Designing an antibody Fv against a cadherin domain of Fat 4

A lone phenylalanine stood out as the only aromatic residue in a largely polar site on the target, a cadherin domain of human protocadherin Fat 4. The binder was an antibody Fv. All structures here were modeled, so every effect on binding is a prediction rather than a measurement.

Target: AQALYKVEINENTLTGTDIIQVFAADGDEGTNGQVRYGIVNGNTNQEFRIDSVTGAITVAKPLDREKTPTYHLTVQATDRGSTPRTDTSTVSIVLLDINDFVPVF

Starting design: VH: QVQLVQSGAEVKKPGASVKVSCKASGYTFTNPSMHWVRQAPGQGLEWVGWILINSGRAFYAQKFRGRVTMTRDTSISTAYMELSRLRSDDTAVYYCARRNPGGGHTDMDYWGRGTLVTVSS VL: QAVLTQPPSVSGAPGQRVTISCTGSSSNIGAGEEVHWYQQLPGTAPKLLIYGDNERPSGVPDRFSGSKSGTSASLAITGLQAEDEADYYCQSRDDDDGDLVFGGGTQLTVL

Computed backbone of the complex, before any changes:
Amino acid sequence: AQALYKVEINENTLTGTDIIQVFAADGDEGTNGQVRYGIVNGNTNQEFRIDSVTGAITVAKPLDREKTPTYHLTVQATDRGSTPRTDTSTVSIVLLDINDFVPVF
Amino acid sequence: QVQLVQSGAEVKKPGASVKVSCKASGYTFTNPSMHWVRQAPGQGLEWVGWILINSGRAFYAQKFRGRVTMTRDTSISTAYMELSRLRSDDTAVYYCARRNPGGGHTDMDYWGRGTLVTVSS
Amino acid sequence: QAVLTQPPSVSGAPGQRVTISCTGSSSNIGAGEEVHWYQQLPGTAPKLLIYGDNERPSGVPDRFSGSKSGTSASLAITGLQAEDEADYYCQSRDDDDGDLVFGGGTQLTVL
Repeated sequence: AQALYKVEINENTLTGTDIIQVFAADGDEGTNGQVRYGIVNGNTNQEFRIDSVTGAITVAKPLDREKTPTYHLTVQATDRGSTPRTDTSTVSIVLLDINDFVPVF
Repeated sequence: QVQLVQSGAEVKKPGASVKVSCKASGYTFTNPSMHWVRQAPGQGLEWVGWILINSGRAFYAQKFRGRVTMTRDTSISTAYMELSRLRSDDTAVYYCARRNPGGGHTDMDYWGRGTLVTVSS
Repeated sequence: QAVLTQPPSVSGAPGQRVTISCTGSSSNIGAGEEVHWYQQLPGTAPKLLIYGDNERPSGVPDRFSGSKSGTSASLAITGLQAEDEADYYCQSRDDDDGDLVFGGGTQLTVL
């Protein structure tokens, strides 16, 4: 679990691509499904979405580095207990120019 | 074209384990999650769990926790489901199905043909 | 026991409209979870028919439609054809435990 996640992705990353997975920091080490995730800030055009169960963040719309080169998503994790607790993390996403990302191997 | 090719039918005794494979082709294997769904003879569909292929993290239906393990090998584009301590009521066709990358998080657009697992004494 | 309730069977004549209901609860459909529909022809794997309550995948004719209201969803088939004879399943997610859940299935017979 981390307070800050960083990822760099190519601006032409396809819709449906999982780009990073967040994991709640505050003792949810138990069973699957006891924490729910949401993006609560930084996603104004909804270019990304998060699976509420797994914490996987997925590209939801085509990306355009010239319009938005960097995103700072605030992700909230909520414990589903009778007295729910909430924690947050920041996911920084940097879009790379296709010319700057040329992995030839 | 997307294809999910599953391993062949299995016959097992109670108490044994089974591992079913699902080889994907026609798309980038690491992007969408893979689900496993079973169907007992003459019965409906029952979700077993899913695996996030990129990370390898799996999420199991509450009913199967402690008996199921889902894994993948990205080098051969193959997902696996292993079910242990088999009982006769685990007799079913087991399908792999990929998460619909153009849809939501929970719909499944392509399914394998299924693997029949028969558990009998 | 299916978490989502469907009628066990429905029938209709060619050209008619039929609907298949999918009744959930406040912990799944009523919590705002999406509903998806699958068609299963005899001896085959399920095929995605409707996703996200009312969206059709490419290749699914527009005579198939989905809707959702309250704790329930409905699949409508207009212009019923013989090849529509199949089992139909709704699917959602249970907000209490995070599991995906299916209806019990509906056998459609075309008379």

HC and LC mark the binder's heavy and light chains, each numbered sequentially rather than by an antibody scheme. Numbered residues without either label belong to the target.

Trial 1 changed HC Phe59 to Asn in CDR-H2 and HC His105 to Val in CDR-H3. The original rings lay against target Thr54 and Arg49, respectively. Due to these edits, the predicted interaction was undermined, and the starting design remained the running best. No reliable pose emerged, so the loss could not be traced to either ring.

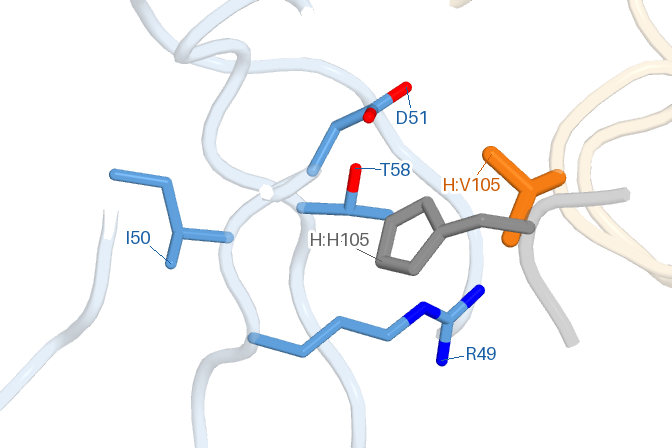
HC His105 to Val near target Arg49 and Asp51, with the old side chain gray, the new one orange and target residues blue. The close-ups each come from a single predicted structure, whose polar contacts are dashed; a bond that most other predictions lack is treated as absent in the text.

Trial 2 changed HC Ser55 to Asn, at a CDR-H2 position that hydrogen-bonded to target Gln21. With this edit, the binder was predicted to grip the target better, and it became the running best. Asparagine bonded to the same glutamine, and its longer amide side chain may have met that partner at a more comfortable distance.

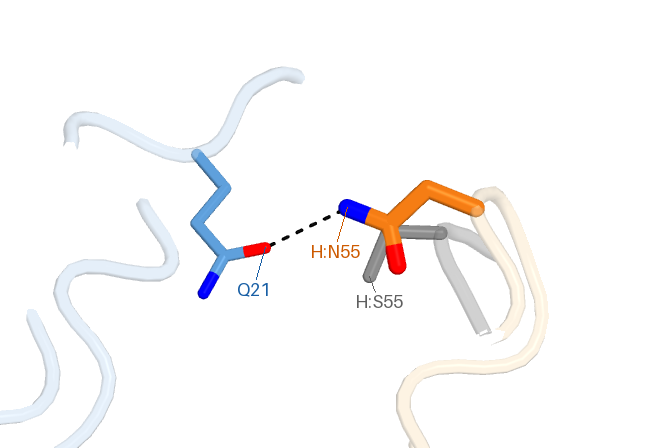
HC Ser55 to Asn beside target Gln21.

Trial 3 changed HC Arg99 to Lys in CDR-H3. The arginine hydrogen-bonded to the backbone of target Gly16 and formed a salt bridge with Asp18, while sitting near the like charge of Arg49. The edit seemed to diminish predicted affinity greatly and was dropped. The binder could not be placed with confidence. Lysine kept the charge, so positive charge alone was apparently not enough here.

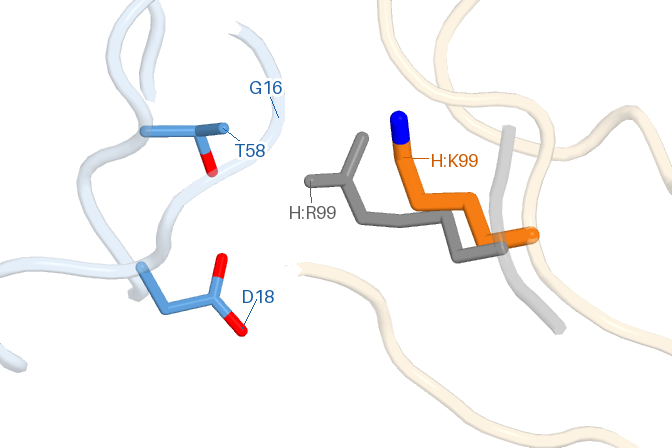
HC Arg99 to Lys among target Gly16, Asp18 and Thr58.

Trial 4 changed HC Asn54 to Arg and HC Pro101 to Ser. The asparagine only grazed target Asp18, and the proline rested on Gly16. Per the model, the pair probably enhanced recognition of the target by a wide margin, and both were carried forward. The arginine hydrogen-bonded to the Asp18 backbone and lay along Asp18 and Ile19, while the serine made a backbone-to-backbone bond with Gly16. These gains presumably outweighed a lost backbone bond from LC Asp96 to target Arg80.

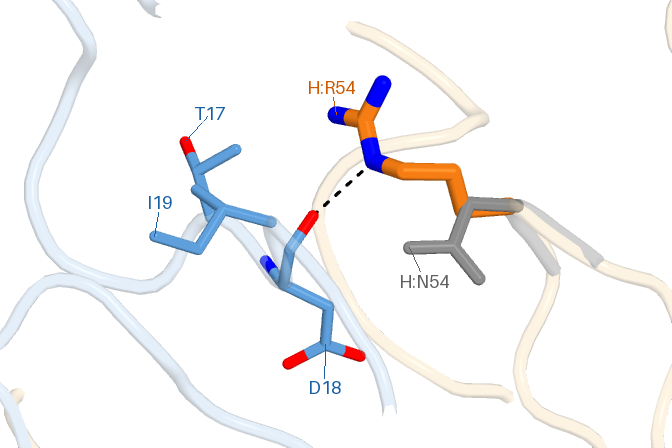
HC Asn54 to Arg beside target Thr17, Asp18 and Ile19.

Trial 5 changed HC His105 to Glu, LC Asp97 to His and LC Gly98 to Thr. The original histidine now only brushed target Arg49, and both CDR-L3 residues made light contact around Asn32 and Arg36. The short version for these edits: much worse predicted binding, and none was kept. Without a dependable pose, the cause stayed unclear.

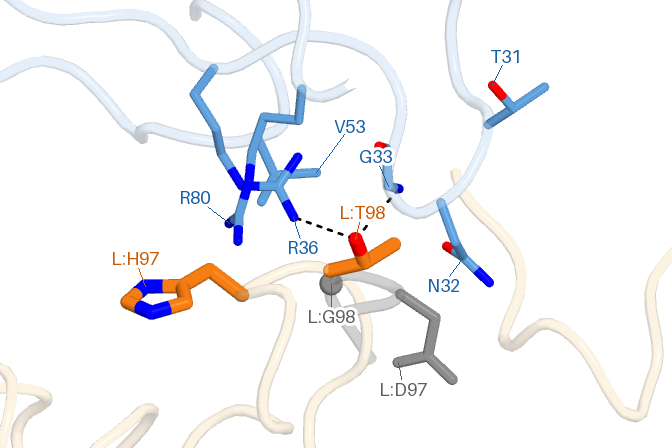
LC Gly98 to Thr and LC Asp97 to His near target Asn32, Gly33 and Arg36.

Trial 6 changed HC Phe59 to Thr, LC Asp96 to Trp and LC Asp97 to His. The phenylalanine sat against target Asn32 and Thr54, LC Asp96 formed a salt bridge with Arg80, and LC Asp97 skimmed Asn32, Gly33 and Arg36. The computed interaction was essentially undisturbed by these edits, so the running best stood. Tryptophan covered Asn32 and Arg80 and made backbone hydrogen bonds to Gln34 and Arg36, while threonine and histidine made only faint contact. The new packing may have offset losses that included the salt bridge.

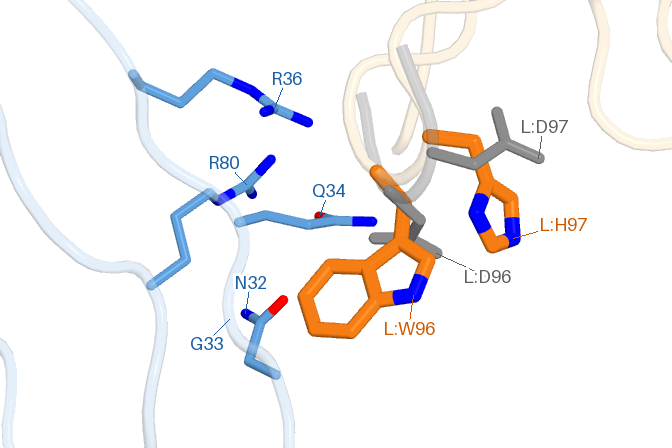
LC Asp96 to Trp and LC Asp97 to His near target Asn32, Gln34, Arg36 and Arg80.

Trial 7 changed HC Arg57 to Glu and LC Arg93 to Ile. The first arginine leaned on target Phe23. The second formed a salt bridge with Asp51, hydrogen-bonded to Ser52 and lay against Val53. With these edits, the binder was expected to grip the target far worse, and they were discarded. No trustworthy pose was found. Losing the Asp51 pairing was a plausible cause, but so was the charge reversal.

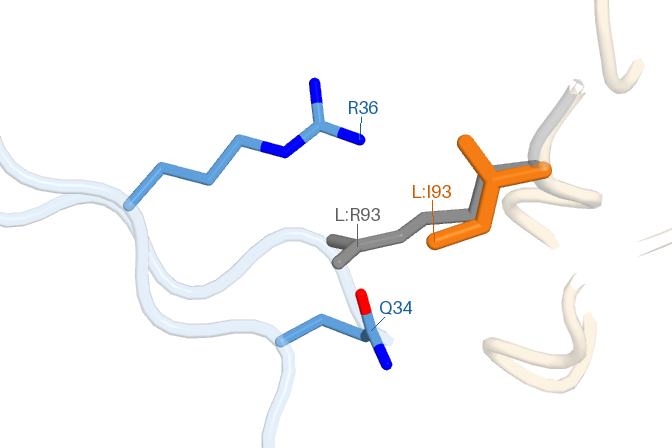
LC Arg93 to Ile with target Gln34 and Arg36, the old binder overlaid on the new pose.

Trial 8 changed HC Pro32 to Phe in CDR-H1, along with HC Gly104 to Asp and HC His105 to Ser. The proline scarcely reached target Gly16 and Asp18, and the other two grazed Arg49. The edits seemed to enhance predicted affinity, giving a new running best. Phenylalanine settled on Gly16, serine hydrogen-bonded to and packed against Asp51, and HC Ser33 gained a backbone bond to Asp18. The new aspartate still only grazed Arg49, despite their opposite charges. A closer fit in both loops may explain the gain, though no single edit could be credited.

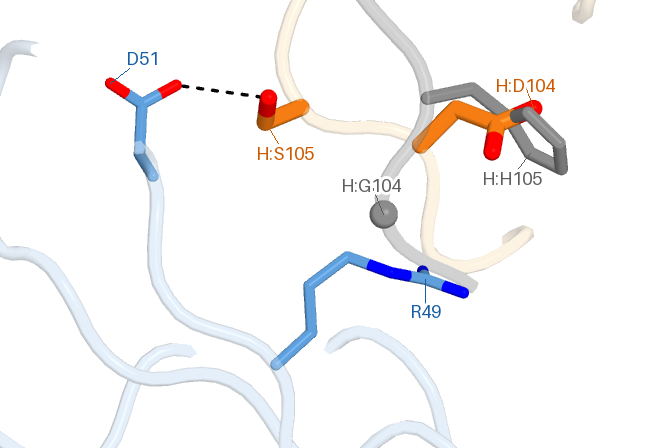
HC His105 to Ser and HC Gly104 to Asp beside target Arg49 and Asp51.

Trial 9 changed LC Asp95 to Leu. The aspartate held target Arg36 and Arg80 through both salt bridges and backbone hydrogen bonds. Per the model, the edit probably impaired recognition of the target, and it was not retained. The backbone bonds survived but the salt bridges did not, suggesting that a hydrocarbon side chain was a poor match for two positive charges.

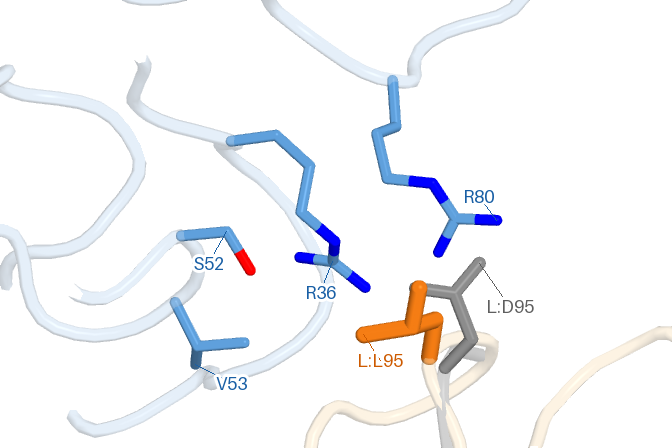
LC Asp95 to Leu near target Arg36 and Arg80.

Trial 10 changed HC Phe32 to Tyr and HC Asn55 back to Ser. The phenylalanine rested on target Gly16, and the asparagine bonded to Gln21. The short version for this pair: likely no change in modeled binding, and the running best stayed. Both replacements kept those contacts. Elsewhere, LC Asp95 lost its salt bridges while CDR-H2 gained packing against target Asp18 and Thr54, changes that may have balanced out.

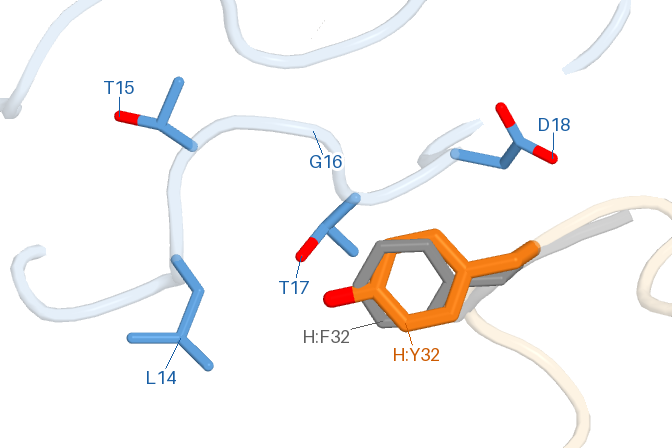
HC Phe32 to Tyr beside the target loop from Leu14 to Asp18.

Trial 11 changed HC Ala58 to Arg, at a CDR-H2 position with no consistent target contact. Due to this edit, the predicted interaction was severely undermined, and alanine stayed. There was no credible pose whose contacts could explain the result. A long, charged side chain might have disturbed the neighboring residues that did touch the target.

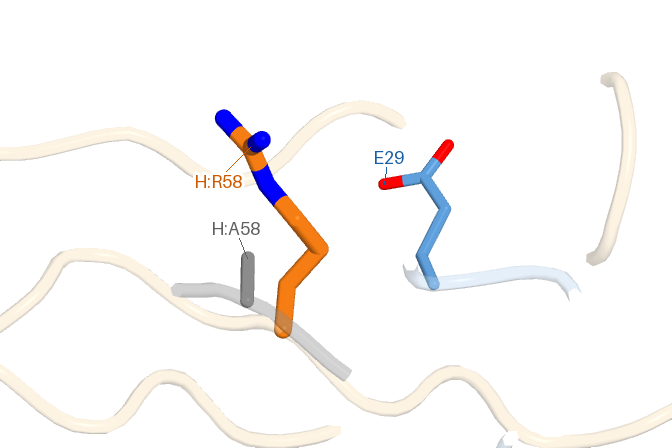
HC Ala58 to Arg with target Glu29.

Trial 12 changed HC Phe59 to Tyr, LC Arg93 to Met and LC Asp95 to Glu. The phenylalanine lay on target Thr54, the arginine paired with Asp51 and touched Val53, and the aspartate bridged Arg36 and Arg80. With these edits, the binder's modeled grip was far worse, and all were dropped. The pose was too uncertain to interpret. As in trial 7, LC Arg93 had been removed, which made it a suspect without isolating it.

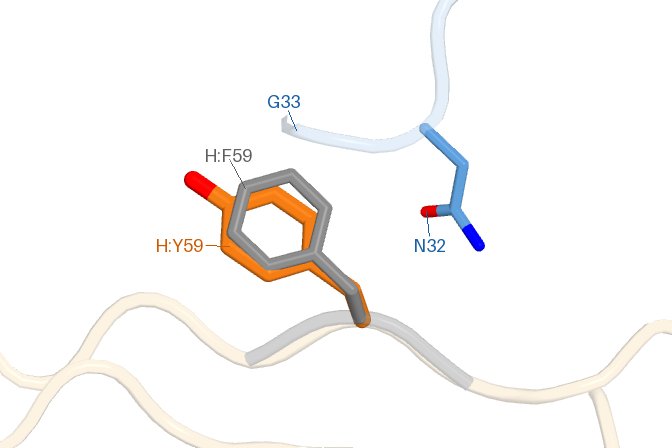
HC Phe59 to Tyr with target Asn32 and Gly33, the old binder overlaid on the new pose.

Trial 13 changed HC Arg57 to Tyr. By then the arginine made only glancing contact with target Gln21 and Phe23. The edit seemed to enhance computed affinity and joined the running best. Tyrosine packed against both residues, probably because its broad, rigid ring suited the target's aromatic ring and flat amide better than a flexible, charged chain did.

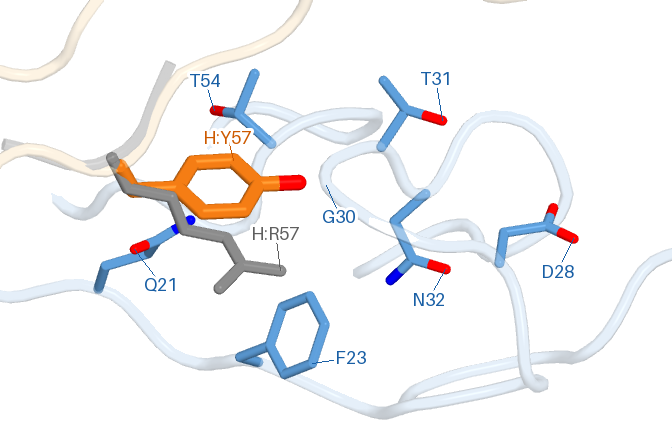
HC Arg57 to Tyr near target Gln21 and Phe23.

Trial 14 changed HC Asn31 to His, HC Ala58 to Ser and HC Arg99 to His. The asparagine lay against target Thr17 and shared a backbone bond with Asp18, the alanine brushed Gly30, and the arginine held Gly16 and Asp18. Per the model, the edits probably left recognition of the target intact, and they were not adopted. HC His31 kept the old contacts, while the other two made no steady ones. The pose shifted, and HC Arg54 took up a salt bridge with target Asp18, perhaps compensating for the missing arginine.

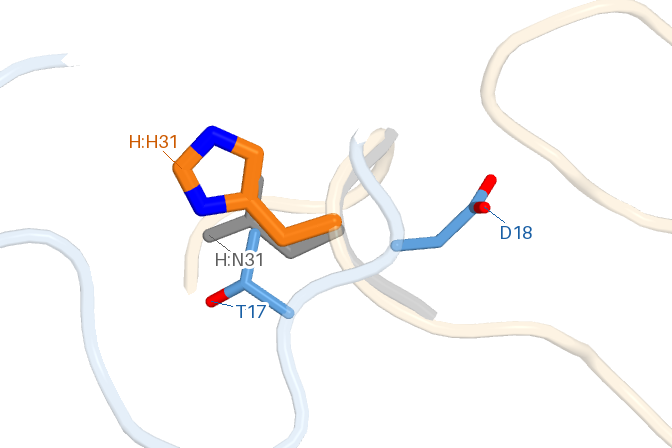
HC Asn31 to His beside target Thr17 and Asp18.

Trial 15 changed HC Ser101 back to Pro. At this stage the serine only skimmed target Thr15 and Gly16. The short version for this edit: likely better binding in the model, and a new running best. Proline's own contacts were just as light, but HC Phe32 gained packing against target Thr17, and LC Asp96 gained a backbone bond to Arg36. Proline may have helped by stiffening CDR-H3. The result also suggested that HC Arg54 had driven the gain in trial 4.

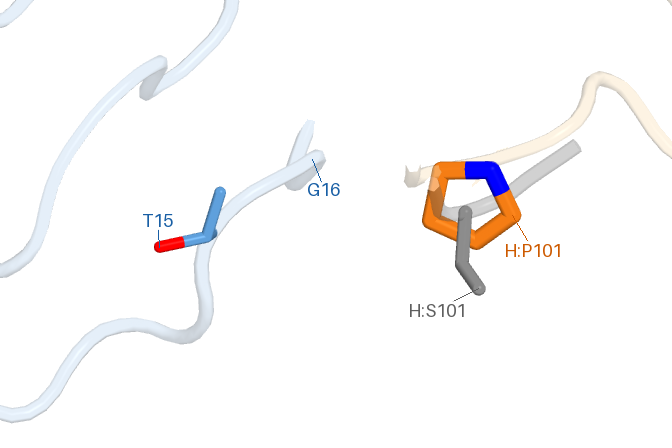
HC Ser101 to Pro near target Thr15 and Gly16.

Trial 16 changed HC Tyr57 back to Arg and HC Arg99 to Thr. The tyrosine covered target Gln21 and Phe23, and the arginine bonded to Gly16 and Asp18. Due to these edits, the modeled interaction was undermined, and neither was kept. HC Arg57 packed against only Phe23, and threonine made no lasting contact. Both losses plausibly contributed, even though HC Arg54 again paired with target Asp18.

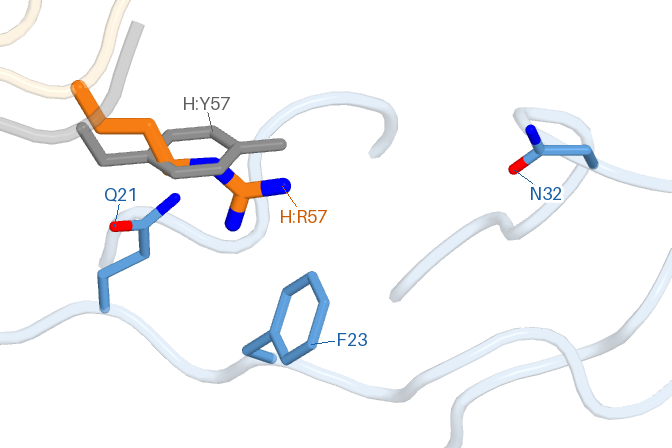
HC Tyr57 to Arg near target Gln21, Phe23 and Asn32.

Trial 17 changed HC Arg99 to Asn, replacing the side chain that engaged the target's Gly16 backbone and Asp18 carboxylate. With this edit, the binder was predicted to grip the target worse, so arginine stayed. Asparagine held neither partner, and HC Phe32, HC Ser33 and HC Leu52 lost contacts with target Thr17 or Asp18. Although other contacts appeared, the arginine had probably helped seat this target loop against the heavy chain.

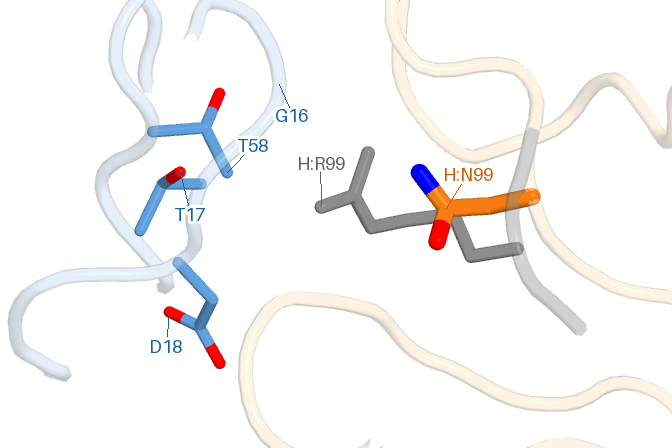
HC Arg99 to Asn among target Gly16, Thr17, Asp18 and Thr58.

The best design overall came from trial 15. It had a confidently modeled interface and was predicted to bind far better than the start. It carried HC Pro32 to Phe, HC Asn54 to Arg, HC Ser55 to Asn, HC Arg57 to Tyr, HC Gly104 to Asp and HC His105 to Ser, with the light chain unchanged.

Final design: VH: QVQLVQSGAEVKKPGASVKVSCKASGYTFTNFSMHWVRQAPGQGLEWVGWILIRNGYAFYAQKFRGRVTMTRDTSISTAYMELSRLRSDDTAVYYCARRNPGGDSTDMDYWGRGTLVTVSS VL: QAVLTQPPSVSGAPGQRVTISCTGSSSNIGAGEEVHWYQQLPGTAPKLLIYGDNERPSGVPDRFSGSKSGTSASLAITGLQAEDEADYYCQSRDDDDGDLVFGGGTQLTVL

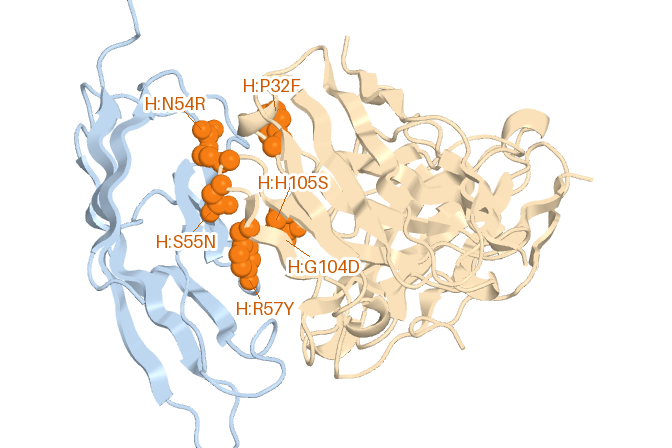
The whole final complex, with the target pale blue, the binder pale orange and side chains that differ from the start as orange spheres.

The predictions favored a binder that held the target stretch from Gly16 to Ile19 with two long hydrogen-bond donors, HC Arg54 and HC Arg99, supported by an aromatic ring at HC position 32 and proline at HC position 101. Target Gln21 and Phe23 were best met by the amide of HC Asn55 and the ring of HC Tyr57. Elsewhere the favored designs matched charges, with LC Arg93 opposite target Asp51, the small, polar HC Ser105 alongside, and LC Asp95 and LC Asp96 facing the patch formed by target Arg36 and Arg80.

The predictions disfavored arginine at HC position 58, leucine at LC position 95, and lysine or asparagine at HC position 99, where histidine was tolerated only in a combination that shifted the pose. Replacing LC Arg93 or HC Phe59 never improved predicted binding, though neither was changed alone.